Editing a minibinder against a Planctomycetota thioesterase

The target, a thioesterase from a Planctomycetota bacterium: MDALALPAEHLTAHQPPALLVERALASTGSDGRVRLKAHGGLDALQLVEGMAQSLAVLMGVRMRRELGAGAASGMLVGAKDIVVARPARAGETVEVIASLMHELGPLQLYAVRALVGDDEIARGELKTARTS

The starting binder, 93 residues long: MRFDFDFDLSDLSPDMTEEELDKKVASALAKIFELRIEALKKAIESGDPEKTALWSSLIAAFLRGVEKFAELRNSERLKELLEELKRRAREAL

In silico complex, binder last:
């Protein structure tokens, strides 16, 4: 975590205006569903960032359940087979579904999907590293 | 419409040494940094203050994350990468 960021206040979330995640909706083990914040439209790179931040949020939930406290921070260190079918339009509720596929050392590999209702607007595989 | 980009971390192996892992991660971080710098440049060129603020903040957060990860890994390679990325970020801002 960056020394200029408020570690606890960022919990599992990034600093505004960078923060794209509203909250986790569900978390089971290392999997989950996360809702992104209200937005005026999210282009392809913003959707990938939203999916990556969703992983950090889910990691934070896992830490609080396992350790009783703490906030996760992490960073995107890889992306593979990313497909963005379309941008999110202004006002659409975007939810991210994430599943942990592998852990290796400090790295985690996740399968991710971004949904608007039943429509999958993006998907791929993201690699993250904990920084806390 | 389809949007693909690929980062070179496709082959993680249990046999991989710590140094090999850090080398692959450093390469991936450099590529991610360049993508974010390009997003910032496009936002500035298009006169989009909201996206400019977003990508500036994300680049700063990214550099802070690299710093923390380099400390966690106790890796001179990642520390050297951090200093190079900081210089490039200052040149872009």

The site spans strands, a helix and loops of the target. The binder's N-terminal loop runs along the target strand around A79. Binder helix 1 covers the hydrophobic target residues M75, L76, V77 and L107 and reaches target E49. Binder helix 2 lies against target P17 and A18 in a loop and target L45, Q46 and E49 in a helix.

All structures and outcomes here are model predictions, not laboratory measurements. Each mutant is made from, and compared with, the working design, meaning the best so far. Residues belong to the binder unless marked as the target's.

1. What does A28->G do in helix 1, where the alanine only grazes target V77? Result: The edit is predicted to be tolerated, and is not kept. Glycine grazes the same residue, suggesting that the methyl group adds little. Some contacts of the N-terminal loop also shift.

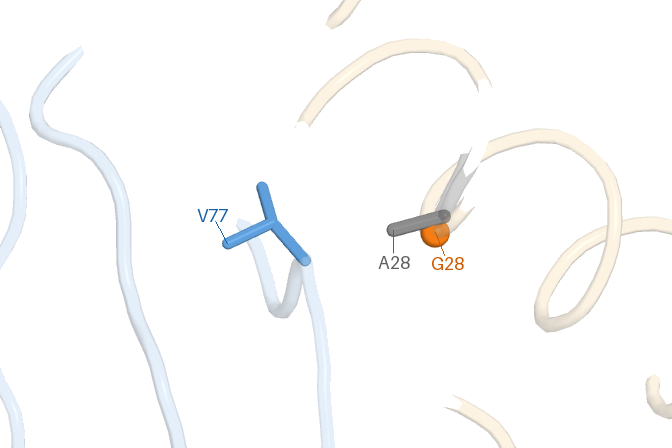
A28->G beside target V77, with the old side chain gray, the new one orange and target residues blue. Dashes in these pictures mark polar contacts in a single prediction; the text follows the consensus of the predictions, so the two can differ.

2. What follows from R36->Y in helix 1 with A61->T in helix 2? R36 forms a salt bridge with target E49, and A61 just reaches target H14. Result: The modelled interface improves, and this becomes the working design. Y36 hydrogen-bonds to target E49, while T61 rests against target H14. Tyrosine may suit an acid bordered by hydrophobic surface, and threonine may fill a gap, but neither edit can be credited alone.

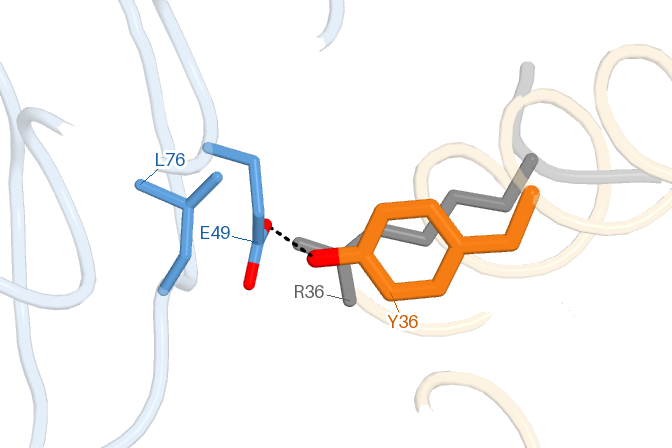
R36->Y with target E49 and L76.

3. How does A53->I fare in helix 2, where the alanine sits against target P17? Result: Predicted binding is about the same, so A53 stays. Isoleucine meets the same proline, and its extra bulk finds no new partner.

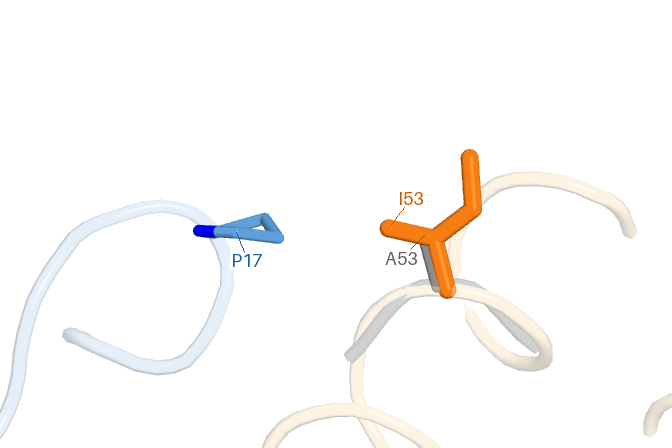
A53->I next to target P17.

4. What happens with L9->F in the N-terminal loop and I32->E in helix 1? L9 contacts target V77 and K127, and I32 covers target L76 and V77. Result: The pair is predicted to be tolerated, but is not adopted. F9 lies against target L107 and K127, while E32 retains only target L76. The contacts do not explain why a charge beside this hydrophobic patch has no net cost.

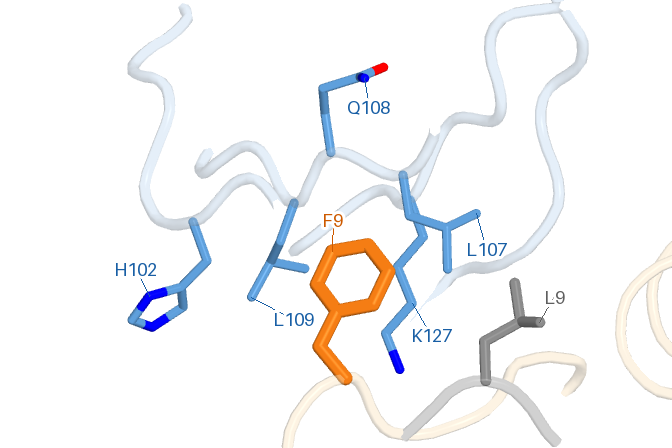
L9->F near target L107, L109 and K127, with the old binder overlaid on the new pose.

5. Does L12->V matter, given that this loop leucine leans on target L104? Result: The modelled interface holds level, and L12 remains. Valine still reaches target L104, so a shorter hydrophobic side chain seems sufficient.

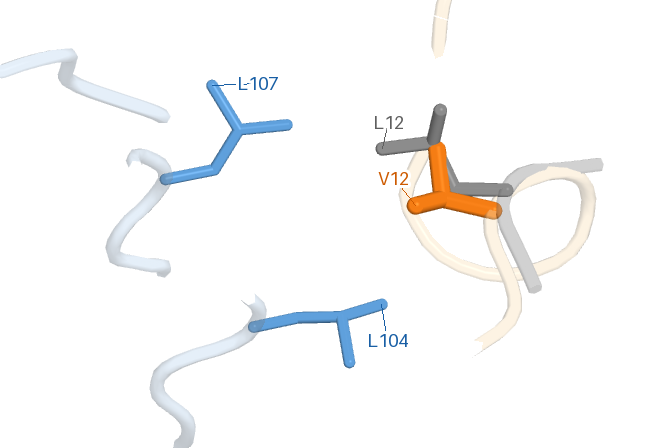
L12->V with target L104 and L107.

6. What comes of L9->Q, which puts an amide where leucine meets target V77 and K127? Result: Predicted binding hardly changes, and the working design stands. Glutamine contacts target K80 instead, which suggests that the loop can rearrange around different side chains.

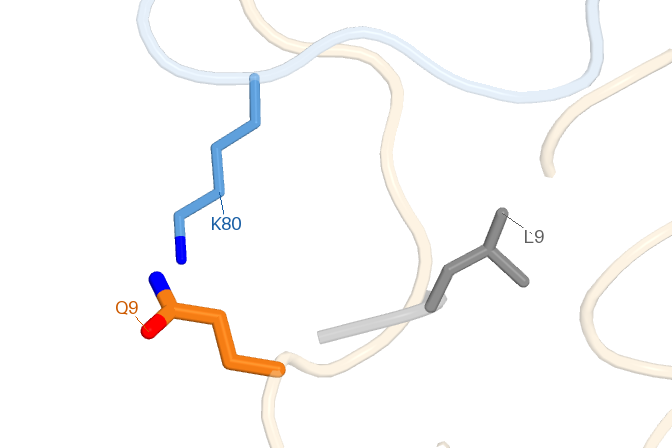
L9->Q beside target K80, with the old binder overlaid on the new pose.

7. What is the effect of Y36->N, at the tyrosine that hydrogen-bonds to target E49? Result: The mutant is predicted to bind more weakly, so Y36 stays. N36 has no stable contact with the target. Asparagine can donate hydrogen bonds but is probably too short to span a distance that both arginine and tyrosine cover.

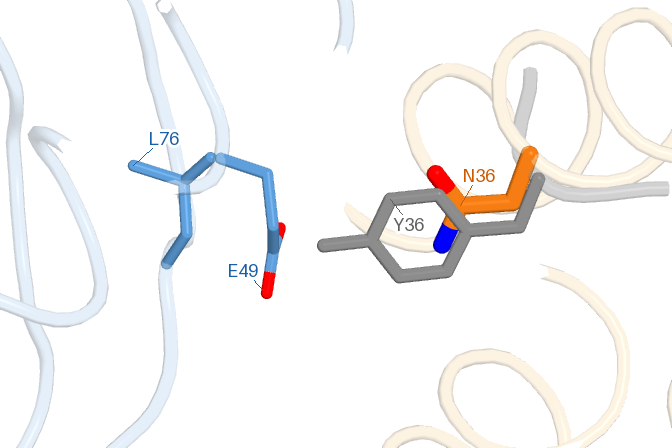
Y36->N with target E49 and L76.

8. How do A39->L in helix 1 and K68->F in helix 2 fare together? A39 skims target L45, and K68 skims target S73 and T131. Result: The modelled interface deteriorates sharply, and both edits are dropped. L39 now presses on target L45, while F68 hardly meets target T131. These contacts do not explain so large a loss. Crowding at 39 or an exposed aromatic ring at 68 could be responsible.

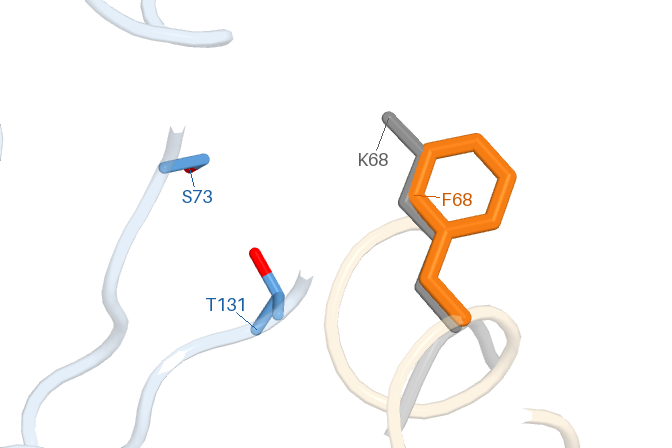
K68->F near target S73 and T131.

9. What about R2->H with I32->V? R2, in the loop, brushes target I82 and V83, and I32 covers target L76 and V77. Result: The edits are predicted to be tolerated, and neither is carried forward. H2 settles against target V83, and V32 keeps both partners, apparently preserving enough hydrophobic contact with one carbon fewer.

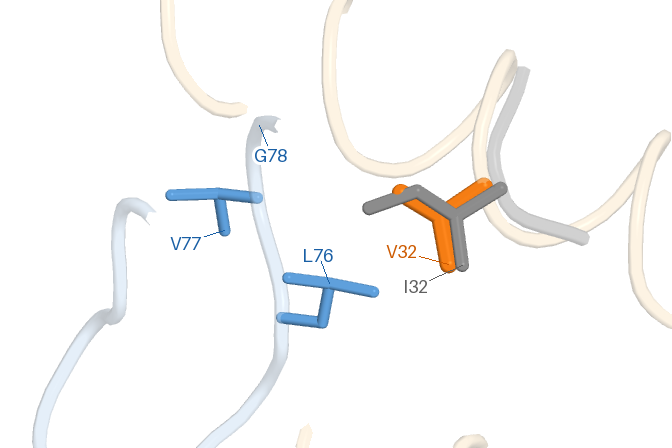
I32->V with target L76, V77 and G78.

10. What if I32->V comes with S57->H in helix 2? I32 covers target L76 and V77, while S57 contacts target P17 and A18 and hydrogen-bonds to the latter's backbone. Result: Predicted binding stays level, and the working design is unchanged. V32 keeps only target L76, and H57 only target P17. The serine's hydrogen bond may be dispensable, or offset as A28 closes on target V77.

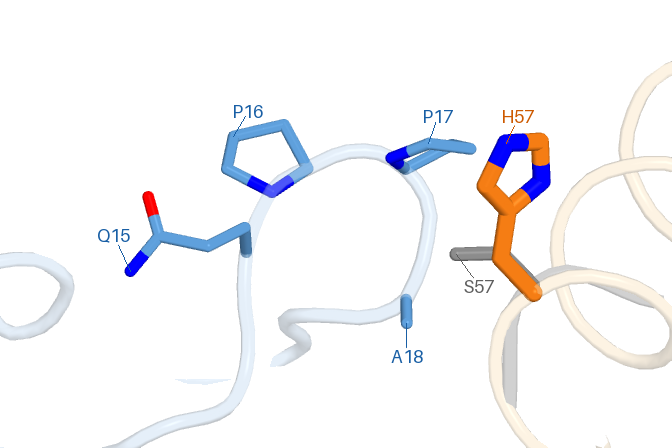
S57->H along the target loop from Q15 to A18.

11. What does L58->V do in helix 2, where the leucine lies against target A18 and E49? Result: The edit is predicted to be advantageous and joins the working design. Valine keeps both partners, while Y36 and W55 gain packing against target E49, and T61 against target A13. The smaller side chain probably lets its neighbours seat more closely.

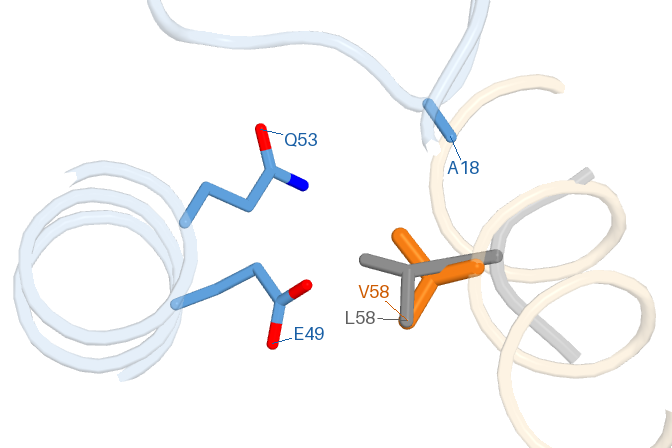
L58->V among target A18, E49 and Q53.

12. How does the design respond to L12->F with L54->F? L12 touches target L104, and L54, in helix 2, sits among target A18, L20 and Q46. Result: The modelled interface is no better or worse, so both leucines stay. F12 adds target L107, and F54 keeps the leucine's partners. Losses elsewhere, including W55 against target E49, may cancel any gain.

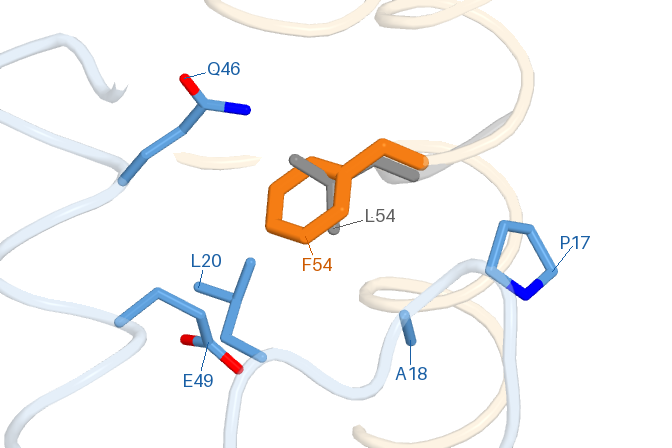
L54->F among target A18, L20 and Q46.

13. What follows from F3->L in the loop with L72->R in helix 2? F3 rests on target L45, V48 and I82, while L72 grazes target R130, T131 and S132. Result: The pair is predicted to be tolerated and is not kept. L3 shifts to target V84, and R72 hydrogen-bonds to the backbone of target S132. The effects may be small, or may offset each other.

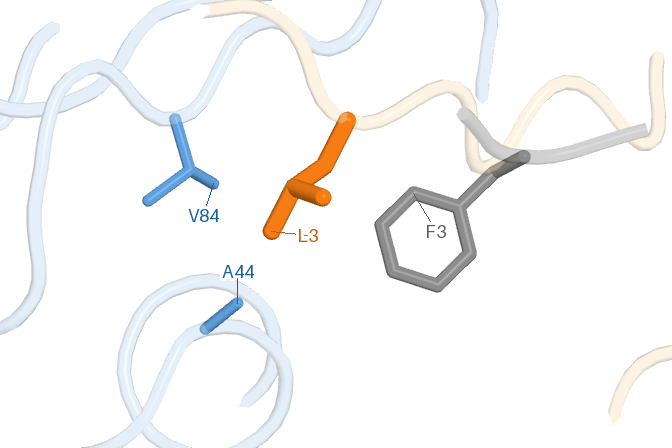
F3->L near target A44 and V84, with the old binder overlaid on the new pose.

14. Does V66->I make a difference in helix 2, where the valine meets target M75? Result: Predicted binding is much the same, and V66 is retained. Isoleucine touches the same methionine, whose flexible side chain probably accommodates either size.

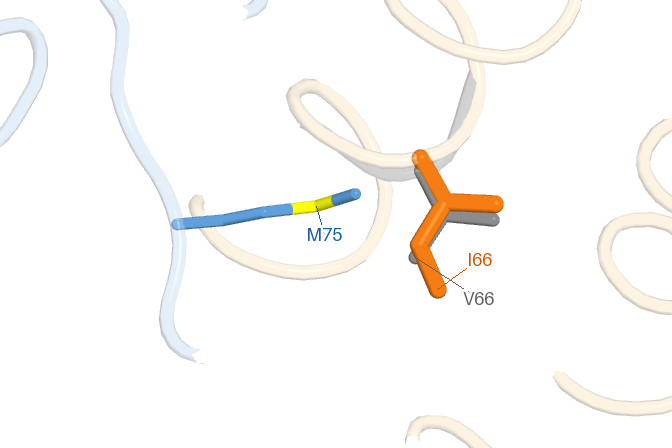
V66->I against target M75.

15. What happens with F5->L and A28->E? F5 lies over target L76, G78 and A79, sharing a backbone hydrogen bond with the last, and A28 grazes target V77. Result: The modelled interface fares about the same, and neither edit is adopted. L5 has no lasting target contact, and E28 only skirts target V77, G78 and A79. The contacts do not explain why losing the F5 interactions costs so little.

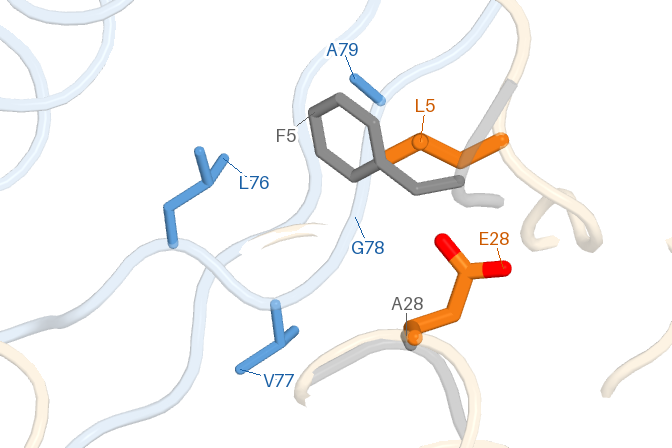
F5->L and A28->E along the target strand from L76 to A79.

16. What does L12->F do alone, at the leucine touching target L104? Result: It is predicted to be tolerated, and L12 stays. The ring spans target L104 and L107. Since valine, leucine and phenylalanine fare alike, size seems to matter little here.

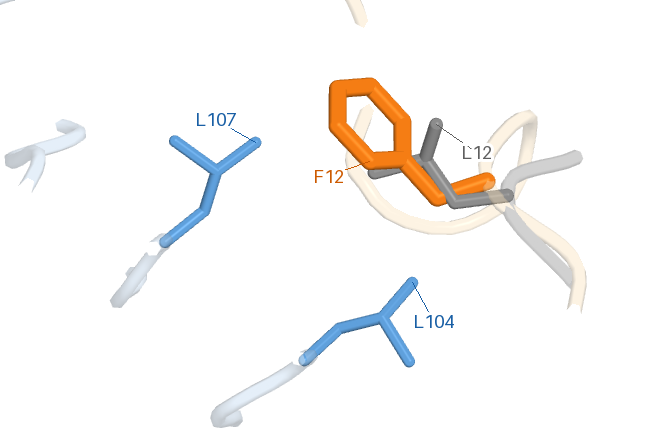
L12->F with target L104 and L107.

17. How do I32->M and V58->M fare together? I32 covers target L76 and V77, and V58 meets target A18 and E49. Result: The mutant is predicted to bind far more weakly and is set aside. M32 keeps only target L76, while M58 extends to target H14 as well. Y36 loses its packing on target E49, S57 its hydrogen bond to target A18, and T61 its contact with target A13. A long residue at 58 plausibly props the surfaces apart, which fits valine outdoing leucine, though M32 may share the blame.

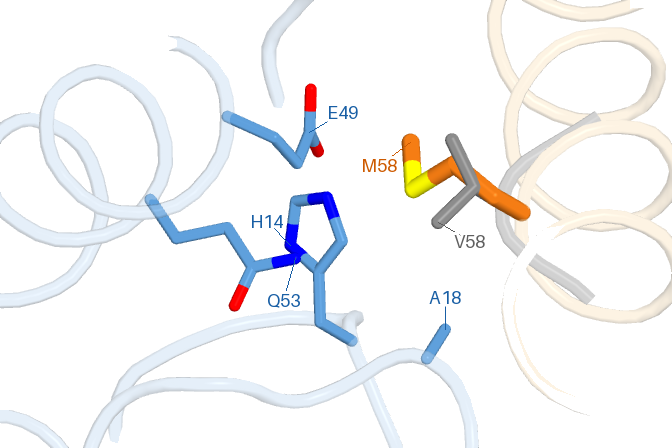
V58->M among target H14, A18, E49 and Q53.

The best design carries R36->Y, A61->T and L58->V, and its modelled interface is both confidently predicted and greatly improved over the start: MRFDFDFDLSDLSPDMTEEELDKKVASALAKIFELYIEALKKAIESGDPEKTALWSSVIATFLRGVEKFAELRNSERLKELLEELKRRAREAL

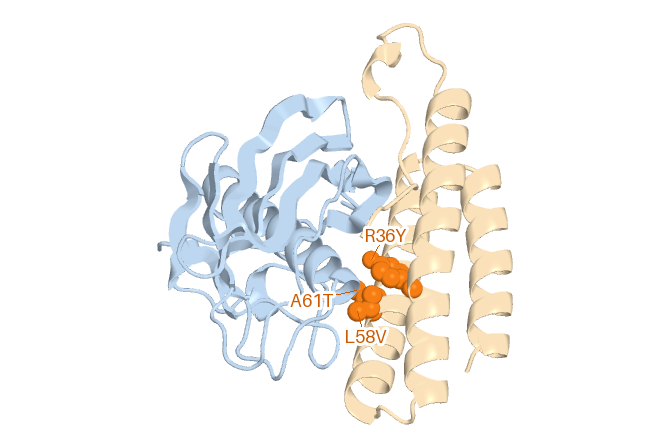
The final complex, with the target pale blue, the binder pale orange and the side chains from R36->Y, L58->V and A61->T as orange spheres.

The predictions favor a close fit around target E49 and the target loop from A13 to A18. Binder position 36 appears to need a hydrogen-bond donor long enough to reach that glutamate, such as tyrosine. Position 58 does best with a compact valine, flanked by the larger hydrophobic L54 and W55. Threonine at 61 fits against target A13 and H14, although its benefit is seen only together with Y36.

Hydrophobic L29, I32, V66 and F69 cover the target patch from M75 to V77, with some latitude at 32 and 66, and K51 pairs with target D43. The binder's N-terminal loop accepts varied side chains without predicted gain. The predictions argue against a short side chain at 36, methionines at 32 and 58 together, and leucine at 39 combined with phenylalanine at 68.